# Reading a nanobody interface with a RelE/ParE family toxin

The target is a bacterial RelE/ParE family toxin from a type II toxin-antitoxin system.

Target sequence: MKREVVLSPAATRQFRALRAYDQGLLREAMKTQLQDDDAMQENRNRFRLRRPSEFADFELRARDLRVFYRVAQDQVQVALIGRKRGNALIVEGRRFVL

Starting nanobody sequence: EVQLVESGGGLVQPGGSLTLSCAASGFTLGPGYVAWYRQAPGKKRELVAGILGGSFTLYMDSVKGRFTISRDNAKNSVYLQMNSLRAEDTAVYYCATDYTTGGRYNFGGEFLWGQGTLVTVSS

The two are predicted to dock like this:
């Protein structure tokens, strides 16, 4: 059974801030890895997060892009999108450290 | 009705400190995502800091170590403590949150924005 992939308003802004090529790459990865496959099963692109979060249990990796999401019944809920750069995350075109 | 209200802005000298507050009314922030943005004259609005849940935080490189975002659910508020302020921190600061009717997360919805509070860092 396919799950709908839905983005928070924050994730939508972060997605829209990506260049068109990266938007295409990520759209395809979310479709194949999150909507059309078991988003809760780890693989080469999907990983369970090590630190607890009320908003995300998993990350999807597509090249250096990162999608932080959780699964609730019939939805994959994306809370944050960024680009990995070393130990930092690029979010809305700016470098953020955790 | 439903709104976010920022406060705590003002005029401060370089090296000074301010605490910004973002209070929700008409709804409960809960553990939802809250972010501070800023917009300097002639610039695009940029993300400064965000807090997801109780403790997951993000900081723009230029403010890391100087700014601290925190949440107080009992007061239905989020704060931005700004220390070691610099002239380039001058901007209108806005808080924003994922909002939905009665929900904690607003997947598929729109940000709710506050009205902004002006921070001026000048000699």

The site on the toxin includes a helical patch (P9, A10, R13), strand residues such as V6, L7, L80 and R94 through F96, and loop residues such as E54, F55, V97 and L98. Numbering is sequential along each chain and follows no antibody scheme.

All structures and binding effects here are model predictions, and experiments might show something different. Each trial makes swaps in the nanobody and is compared with the parent, the best design so far.

## Trial 1: E110->W/F111->E

The CDR3 swaps E110->W/F111->E are predicted to impair binding. In the parent, E110 only grazes target P9, while F111 rests against target P9, A10 and R13. The variant has no reliable pose, so its contacts are unknown. Placing a charged glutamate against nonpolar proline and alanine is a plausible cost, though the bulky tryptophan may also contribute.

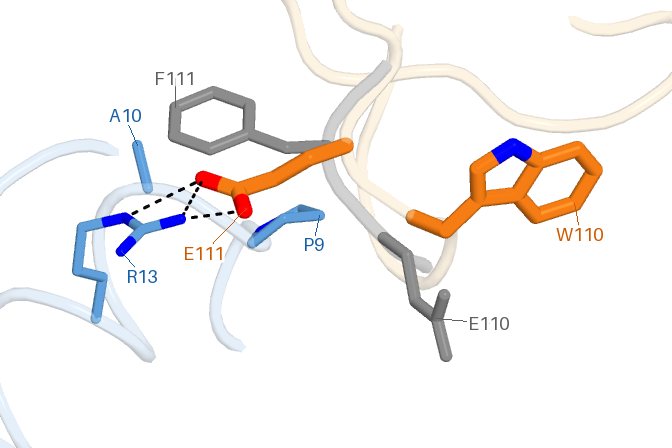
E110->W/F111->E beside target P9, A10 and R13, with old side chains gray, new ones orange and target residues blue. Here and below, any dashes link polar atoms that lie close in one sampled model; the text counts only contacts that most of the models share.

## Trial 2: Y105->F/G109->P

For Y105->F/G109->P, also in CDR3, the predicted effect is negative. The parent's Y105 lies against target F55, and its G109 brushes target P9. The variant cannot be placed with confidence. One swap removes a hydroxyl and the other restricts a flexible backbone, and either could be responsible.

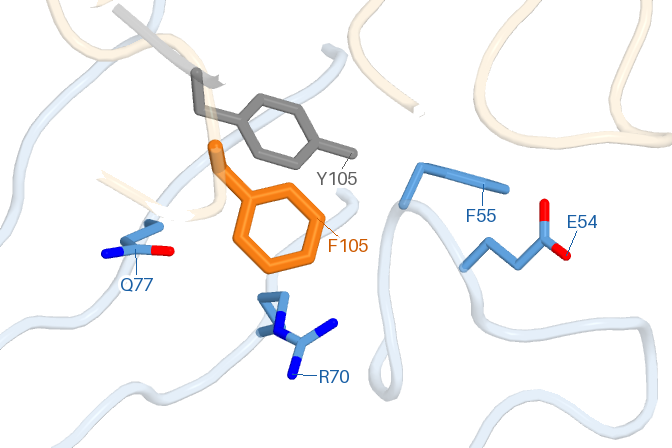
Y105->F near target E54, F55, R70 and Q77.

## Trial 3: L52->W/G54->H

In CDR2, L52->W/G54->H is predicted to stabilize the complex greatly. Where L52 contacts target F55, W52 reaches both F55 and L80. Binder G54 has no steady partner, whereas H54 makes a hydrogen bond from its backbone to target E54. The broad indole ring probably covers the hydrophobic patch more fully, although this trial cannot divide the credit. Both swaps carry forward into the new parent.

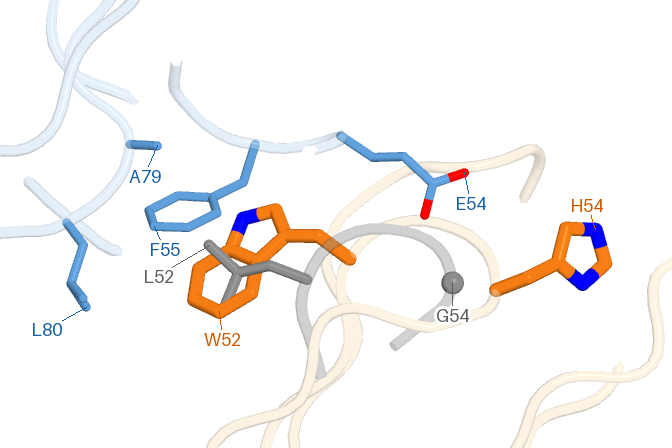
L52->W/G54->H with target E54, F55, A79 and L80.

## Trial 4: W52->L/L58->K

The CDR2 pair W52->L/L58->K is predicted to impair binding severely. In the parent, W52 covers target F55 and L80, and L58 meets target F96 and L98. No dependable pose emerges for the variant. Shrinking one hydrophobic side chain and putting a charge on the other may undermine both nonpolar contact areas.

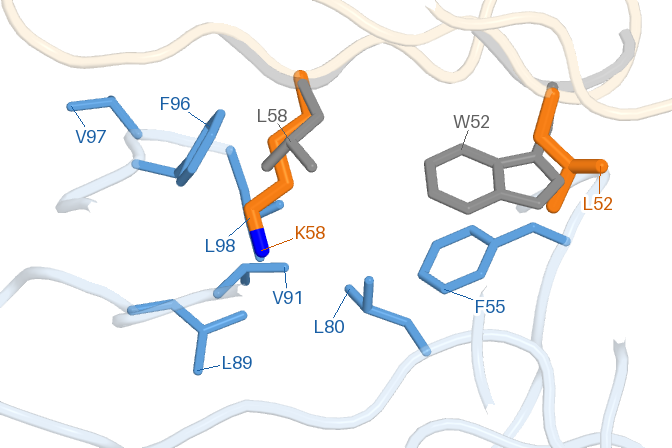
W52->L/L58->K laid onto the parent's pose, near target F55, L80, F96 and L98.

## Trial 5: Y59->V/F111->L

The predicted effect of Y59->V/F111->L is strongly positive. In CDR2, V59 keeps the backbone hydrogen bond with target V97, which needs no particular side chain. In CDR3, L111 retains target P9 and A10 but gives up phenylalanine's contact with R13. Elsewhere, binder L58 gains target L80, and binder F107 loses target V78.

Leucine may fit the helical patch more comfortably, but these small contact changes do not readily explain so large a gain. This variant becomes the parent.

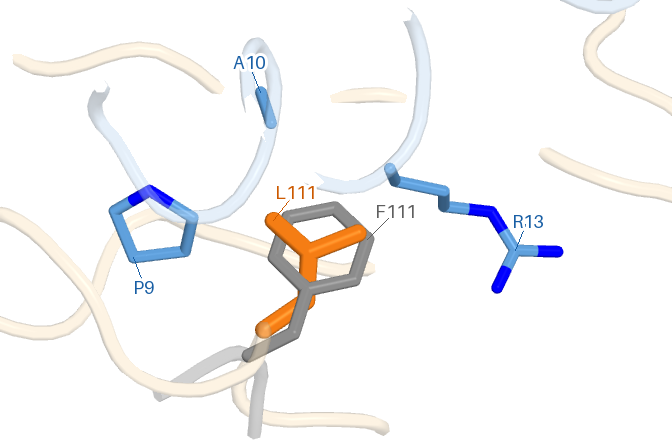
F111->L beside target P9, A10 and R13.

## Trial 6: E110->F/L111->F

Making E110->F/L111->F in CDR3 is predicted to destabilize the complex greatly. The parent's E110 skims target P9, while L111 sits against target P9 and A10. The variant's placement is too uncertain to describe. Two adjacent aromatic rings might crowd the helix or change the shape of the binder loop.

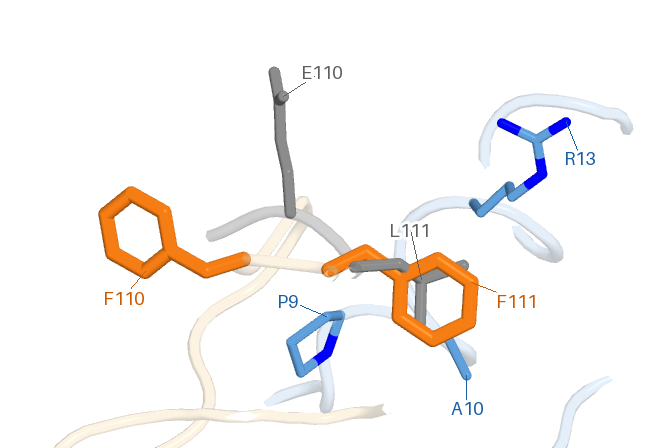
E110->F/L111->F laid onto the parent's pose, beside target P9, A10 and R13.

## Trial 7: V59->Y/E110->F

With V59->Y/E110->F, predicted binding is essentially unchanged, and the parent stays. Binder Y59 preserves the backbone bond with target V97, and F110 makes as little contact with target P9 as glutamate does. Unless the two effects cancel, both swaps are tolerated. That points to position 111 as the likely source of the gain in trial 5 and the loss in trial 6.

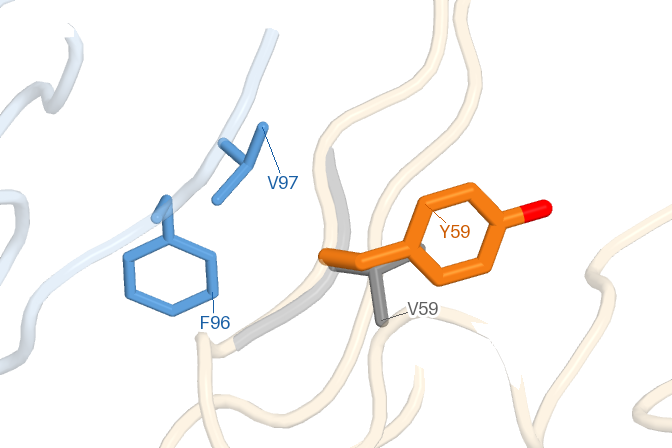
V59->Y alongside target F96 and V97.

## Trial 8: W52->L/V59->Y

The CDR2 swaps W52->L/V59->Y have a strongly negative predicted effect. Binder L52 still meets target F55 but trades L80 for A79, while binder Y59 keeps its backbone bond. New contacts, a hydrogen bond from binder H54 to target E54 and packing of binder F56 against target L98, do not compensate. Since V59->Y appears tolerated in trial 7, losing the large tryptophan ring is the likelier cause.

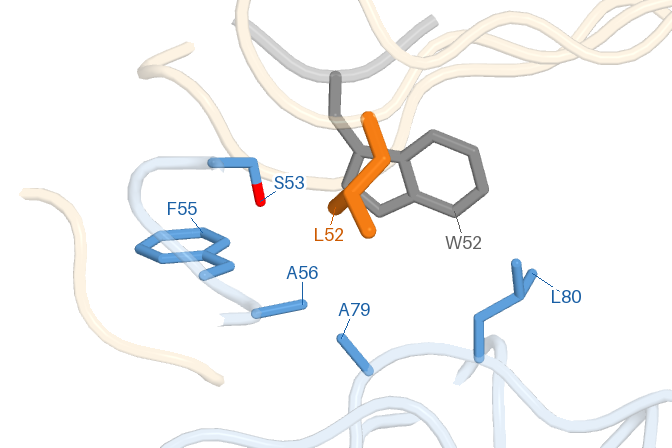
W52->L among target F55, A79 and L80.

## Trial 9: Y33->E/N106->W

Y33->E/N106->W is predicted to impair binding sharply. In the parent, Y33 of CDR1 leans on target A10, and N106 of CDR3 lightly touches target P9. Without a trustworthy pose for the variant, any explanation is tentative: glutamate may suit the alanine poorly, or tryptophan may lack room.

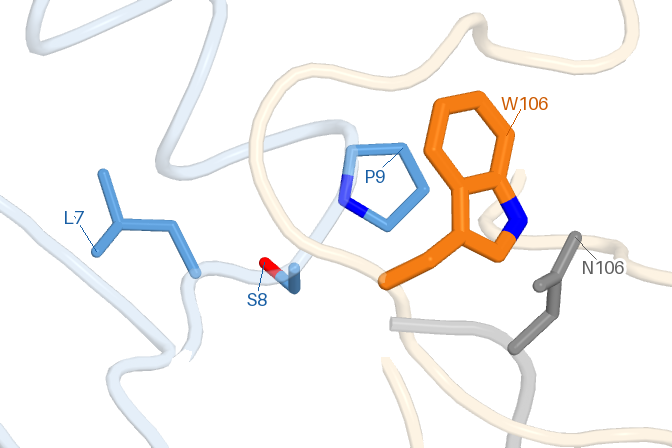
N106->W laid onto the parent's pose, near target L7, S8 and P9.

## Trial 10: L58->P/G108->S

For L58->P/G108->S, the prediction is a greatly destabilized complex. In CDR2, L58 spans target L80, F96 and L98, but proline keeps only F96. In CDR3, position 108 exchanges a faint contact with target L7 for one with T12. Binder Y37 also loses its hydrogen bond and packing with target R13. Proline's shorter reach and missing backbone NH could disturb this region, though the serine's share is unknown.

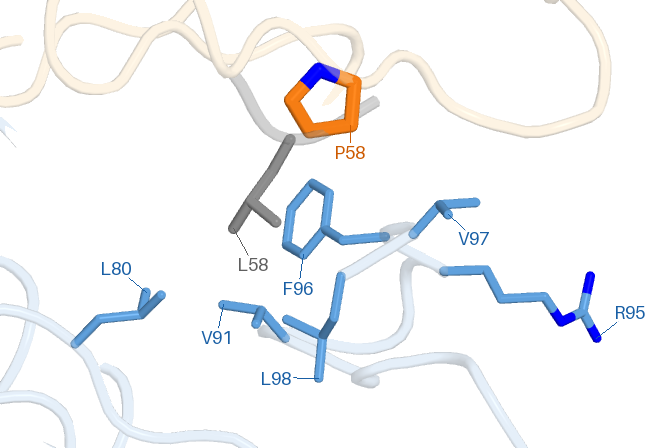
L58->P with target L80, F96 and L98.

## Trial 11: V34->T/G109->S

V34->T/G109->S has a negative predicted effect. Position 34 in CDR1 has no steady target contact with either side chain. In CDR3, S109 packs against target P9, which glycine only brushes. Binder W52 adds a hydrogen bond to the backbone of target A79, and binder F56 reaches target L80. These added contacts do not explain the decline, which may arise within the nanobody itself.

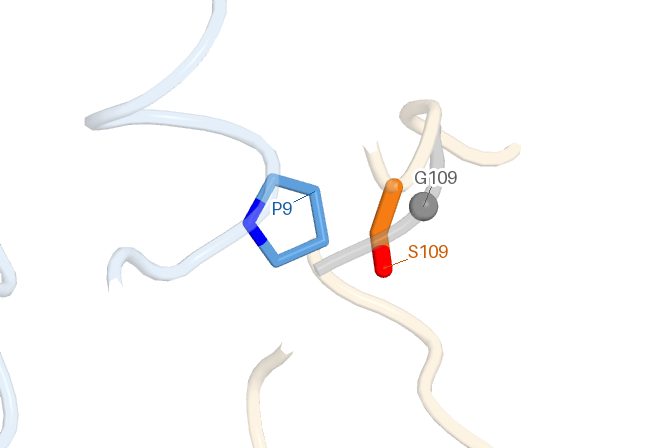
G109->S next to target P9.

## Trial 12: F56->I/F107->Q

Together, F56->I/F107->Q are predicted to impair binding substantially. In CDR2, I56 keeps target F55 and adds F96. In CDR3, glutamine replaces F107's packing against target V6, L7 and Q77 with a hydrogen bond to E4.

The pose shifts: the backbones of binder G103 and Y105 bond to target Q77 and Q75, respectively, while binder Y37 loses its packing with target R13 and its hold on E92. The new polar contacts seem a poor substitute for aromatic packing, but neither swap is tested alone.

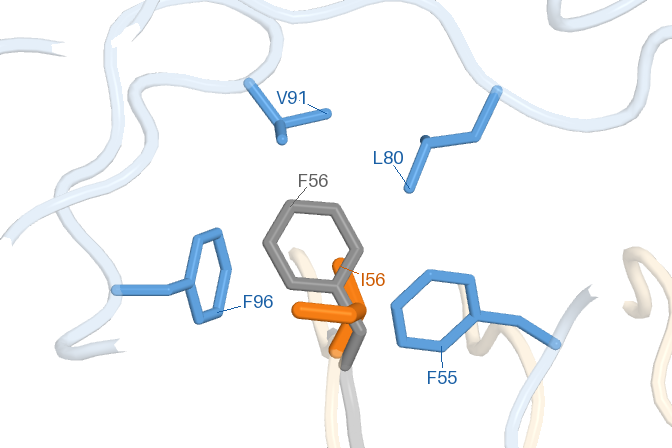
F56->I near target F55, L80, V91 and F96, with the parent laid onto the new pose.

## Trial 13: V34->M/V59->Y

The pair V34->M/V59->Y is predicted to destabilize the complex. Binder position 34 still has no steady target partner, and Y59 maintains the backbone bond with target V97, so the contacts offer no explanation. Read with trials 7 and 11, the result suggests that V34 matters indirectly, perhaps by supporting CDR1.

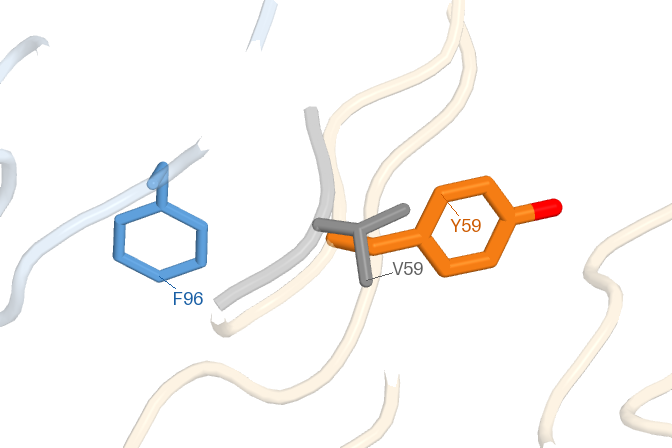
V59->Y beside target F96.

## Trial 14: E110->L/L111->V

In CDR3, E110->L/L111->V has a large negative predicted effect. Position 110 remains marginal to target P9. Whereas L111 sits against target P9 and A10, valine only grazes P9 and R13. In the framework, Y37 loses packing with target R13 and E92, and M60 with target R94. Valine may be too short here, just as phenylalanine may be too bulky, although the swap at 110 could contribute.

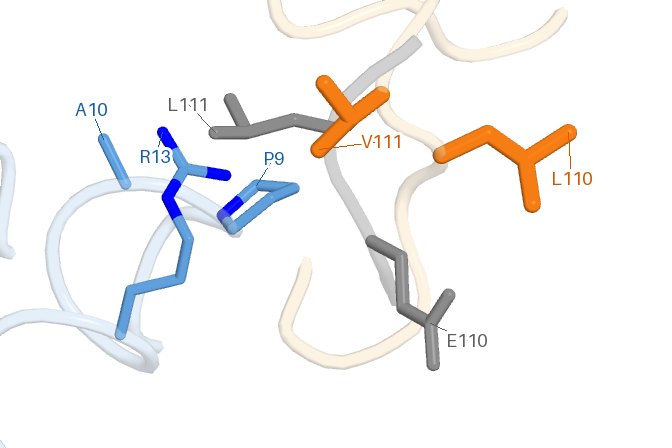
E110->L/L111->V near target P9, A10 and R13.

## Trial 15: W52->M/F56->R

W52->M/F56->R in CDR2 is predicted to destabilize the complex severely. Methionine touches the same target residues as tryptophan, F55 and L80. Arginine gives up F56's contact with target F55 and only skims R51 and P52. A flexible methionine may cover the patch less well than a flat ring, and a charged arginine may suit it poorly. The two costs cannot be separated.

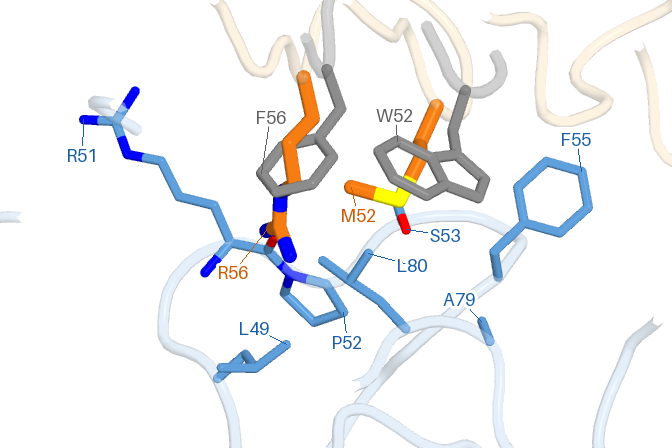
W52->M/F56->R with target R51, P52, F55 and L80.

## Trial 16: L58->T/G108->N

The swaps L58->T/G108->N are predicted to impair binding greatly. The parent's L58 contacts target L80, F96 and L98, while its G108 just reaches target L7. The variant yields no convincing pose. Small, polar threonine may fill the hydrophobic patch badly, or CDR3 may need glycine's flexibility. Trial 10 changes the same two positions, so the ambiguity remains.

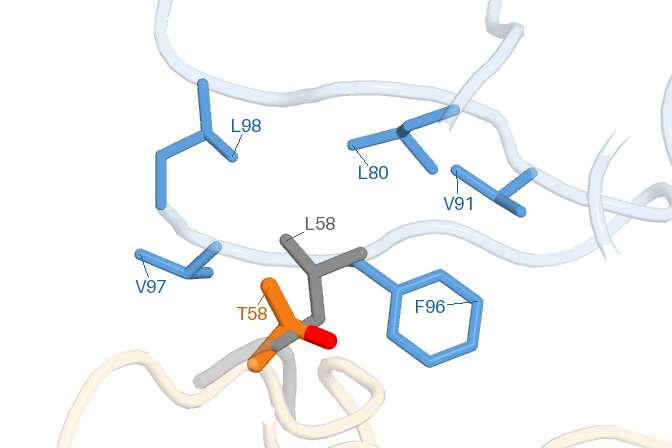
L58->T laid onto the parent's pose, near target L80, F96 and L98.

## Trial 17: P31->R/G109->D

The predicted effect of P31->R/G109->D is strongly negative. In CDR1, R31 packs against target E54, which proline scarcely meets, but no salt bridge appears. In CDR3, D109 only brushes target P9, as glycine does. Elsewhere, binder L58 loses target L80, and binder D61 loses its salt bridge with target R95. These losses may outweigh the local gain.

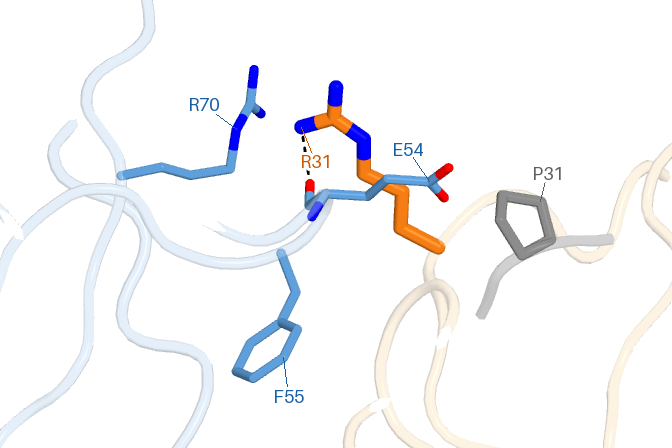
P31->R near target E54, F55 and R70.

## What this target wants from a binder

The best design in the series is the trial 5 variant, carrying L52->W/G54->H/Y59->V/F111->L. It is predicted to bind far better than the start, with moderate confidence in the modelled interface.

Final sequence: EVQLVESGGGLVQPGGSLTLSCAASGFTLGPGYVAWYRQAPGKKRELVAGIWGHSFTLVMDSVKGRFTISRDNAKNSVYLQMNSLRAEDTAVYYCATDYTTGGRYNFGGELLWGQGTLVTVSS

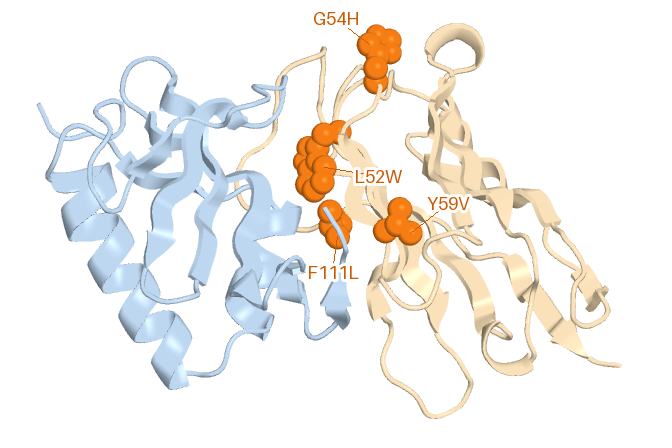
The whole final complex, with the target pale blue, the binder pale orange and side chains that differ from the start as orange spheres.

The predictions favor broad hydrophobic coverage from CDR2: tryptophan at 52 over target F55 and L80, phenylalanine at 56 beside target F55, and leucine at 58 across target L80, F96 and L98. The evidence is clearest for W52, and the contribution of H54 is never isolated. In CDR3, they favor a medium-sized leucine at 111 against target P9 and A10, and an aromatic F107 against target V6, L7 and Q77.

Unchanged residues carry much of the remaining modelled interface. Binder Y33, D98 and W113 meet the helical patch, Y37 hydrogen-bonds to target R13 and E92, and the binder's nonpolar L47 and M60 contact target F96. Acidic binder E46 and D61 pair with target R94 and R95. Binder position 59 bonds through its backbone and appears to accept valine or tyrosine.

The predictions argue against shrinking W52, resizing L111, or putting polar or charged groups at the hydrophobic contacts. Replacing binder V34, G108 or G109 also accompanies poorer predicted binding, although always alongside another swap. Above all, they favor preserving the fit across the whole site, since extra contacts in one place often come with a worse result overall.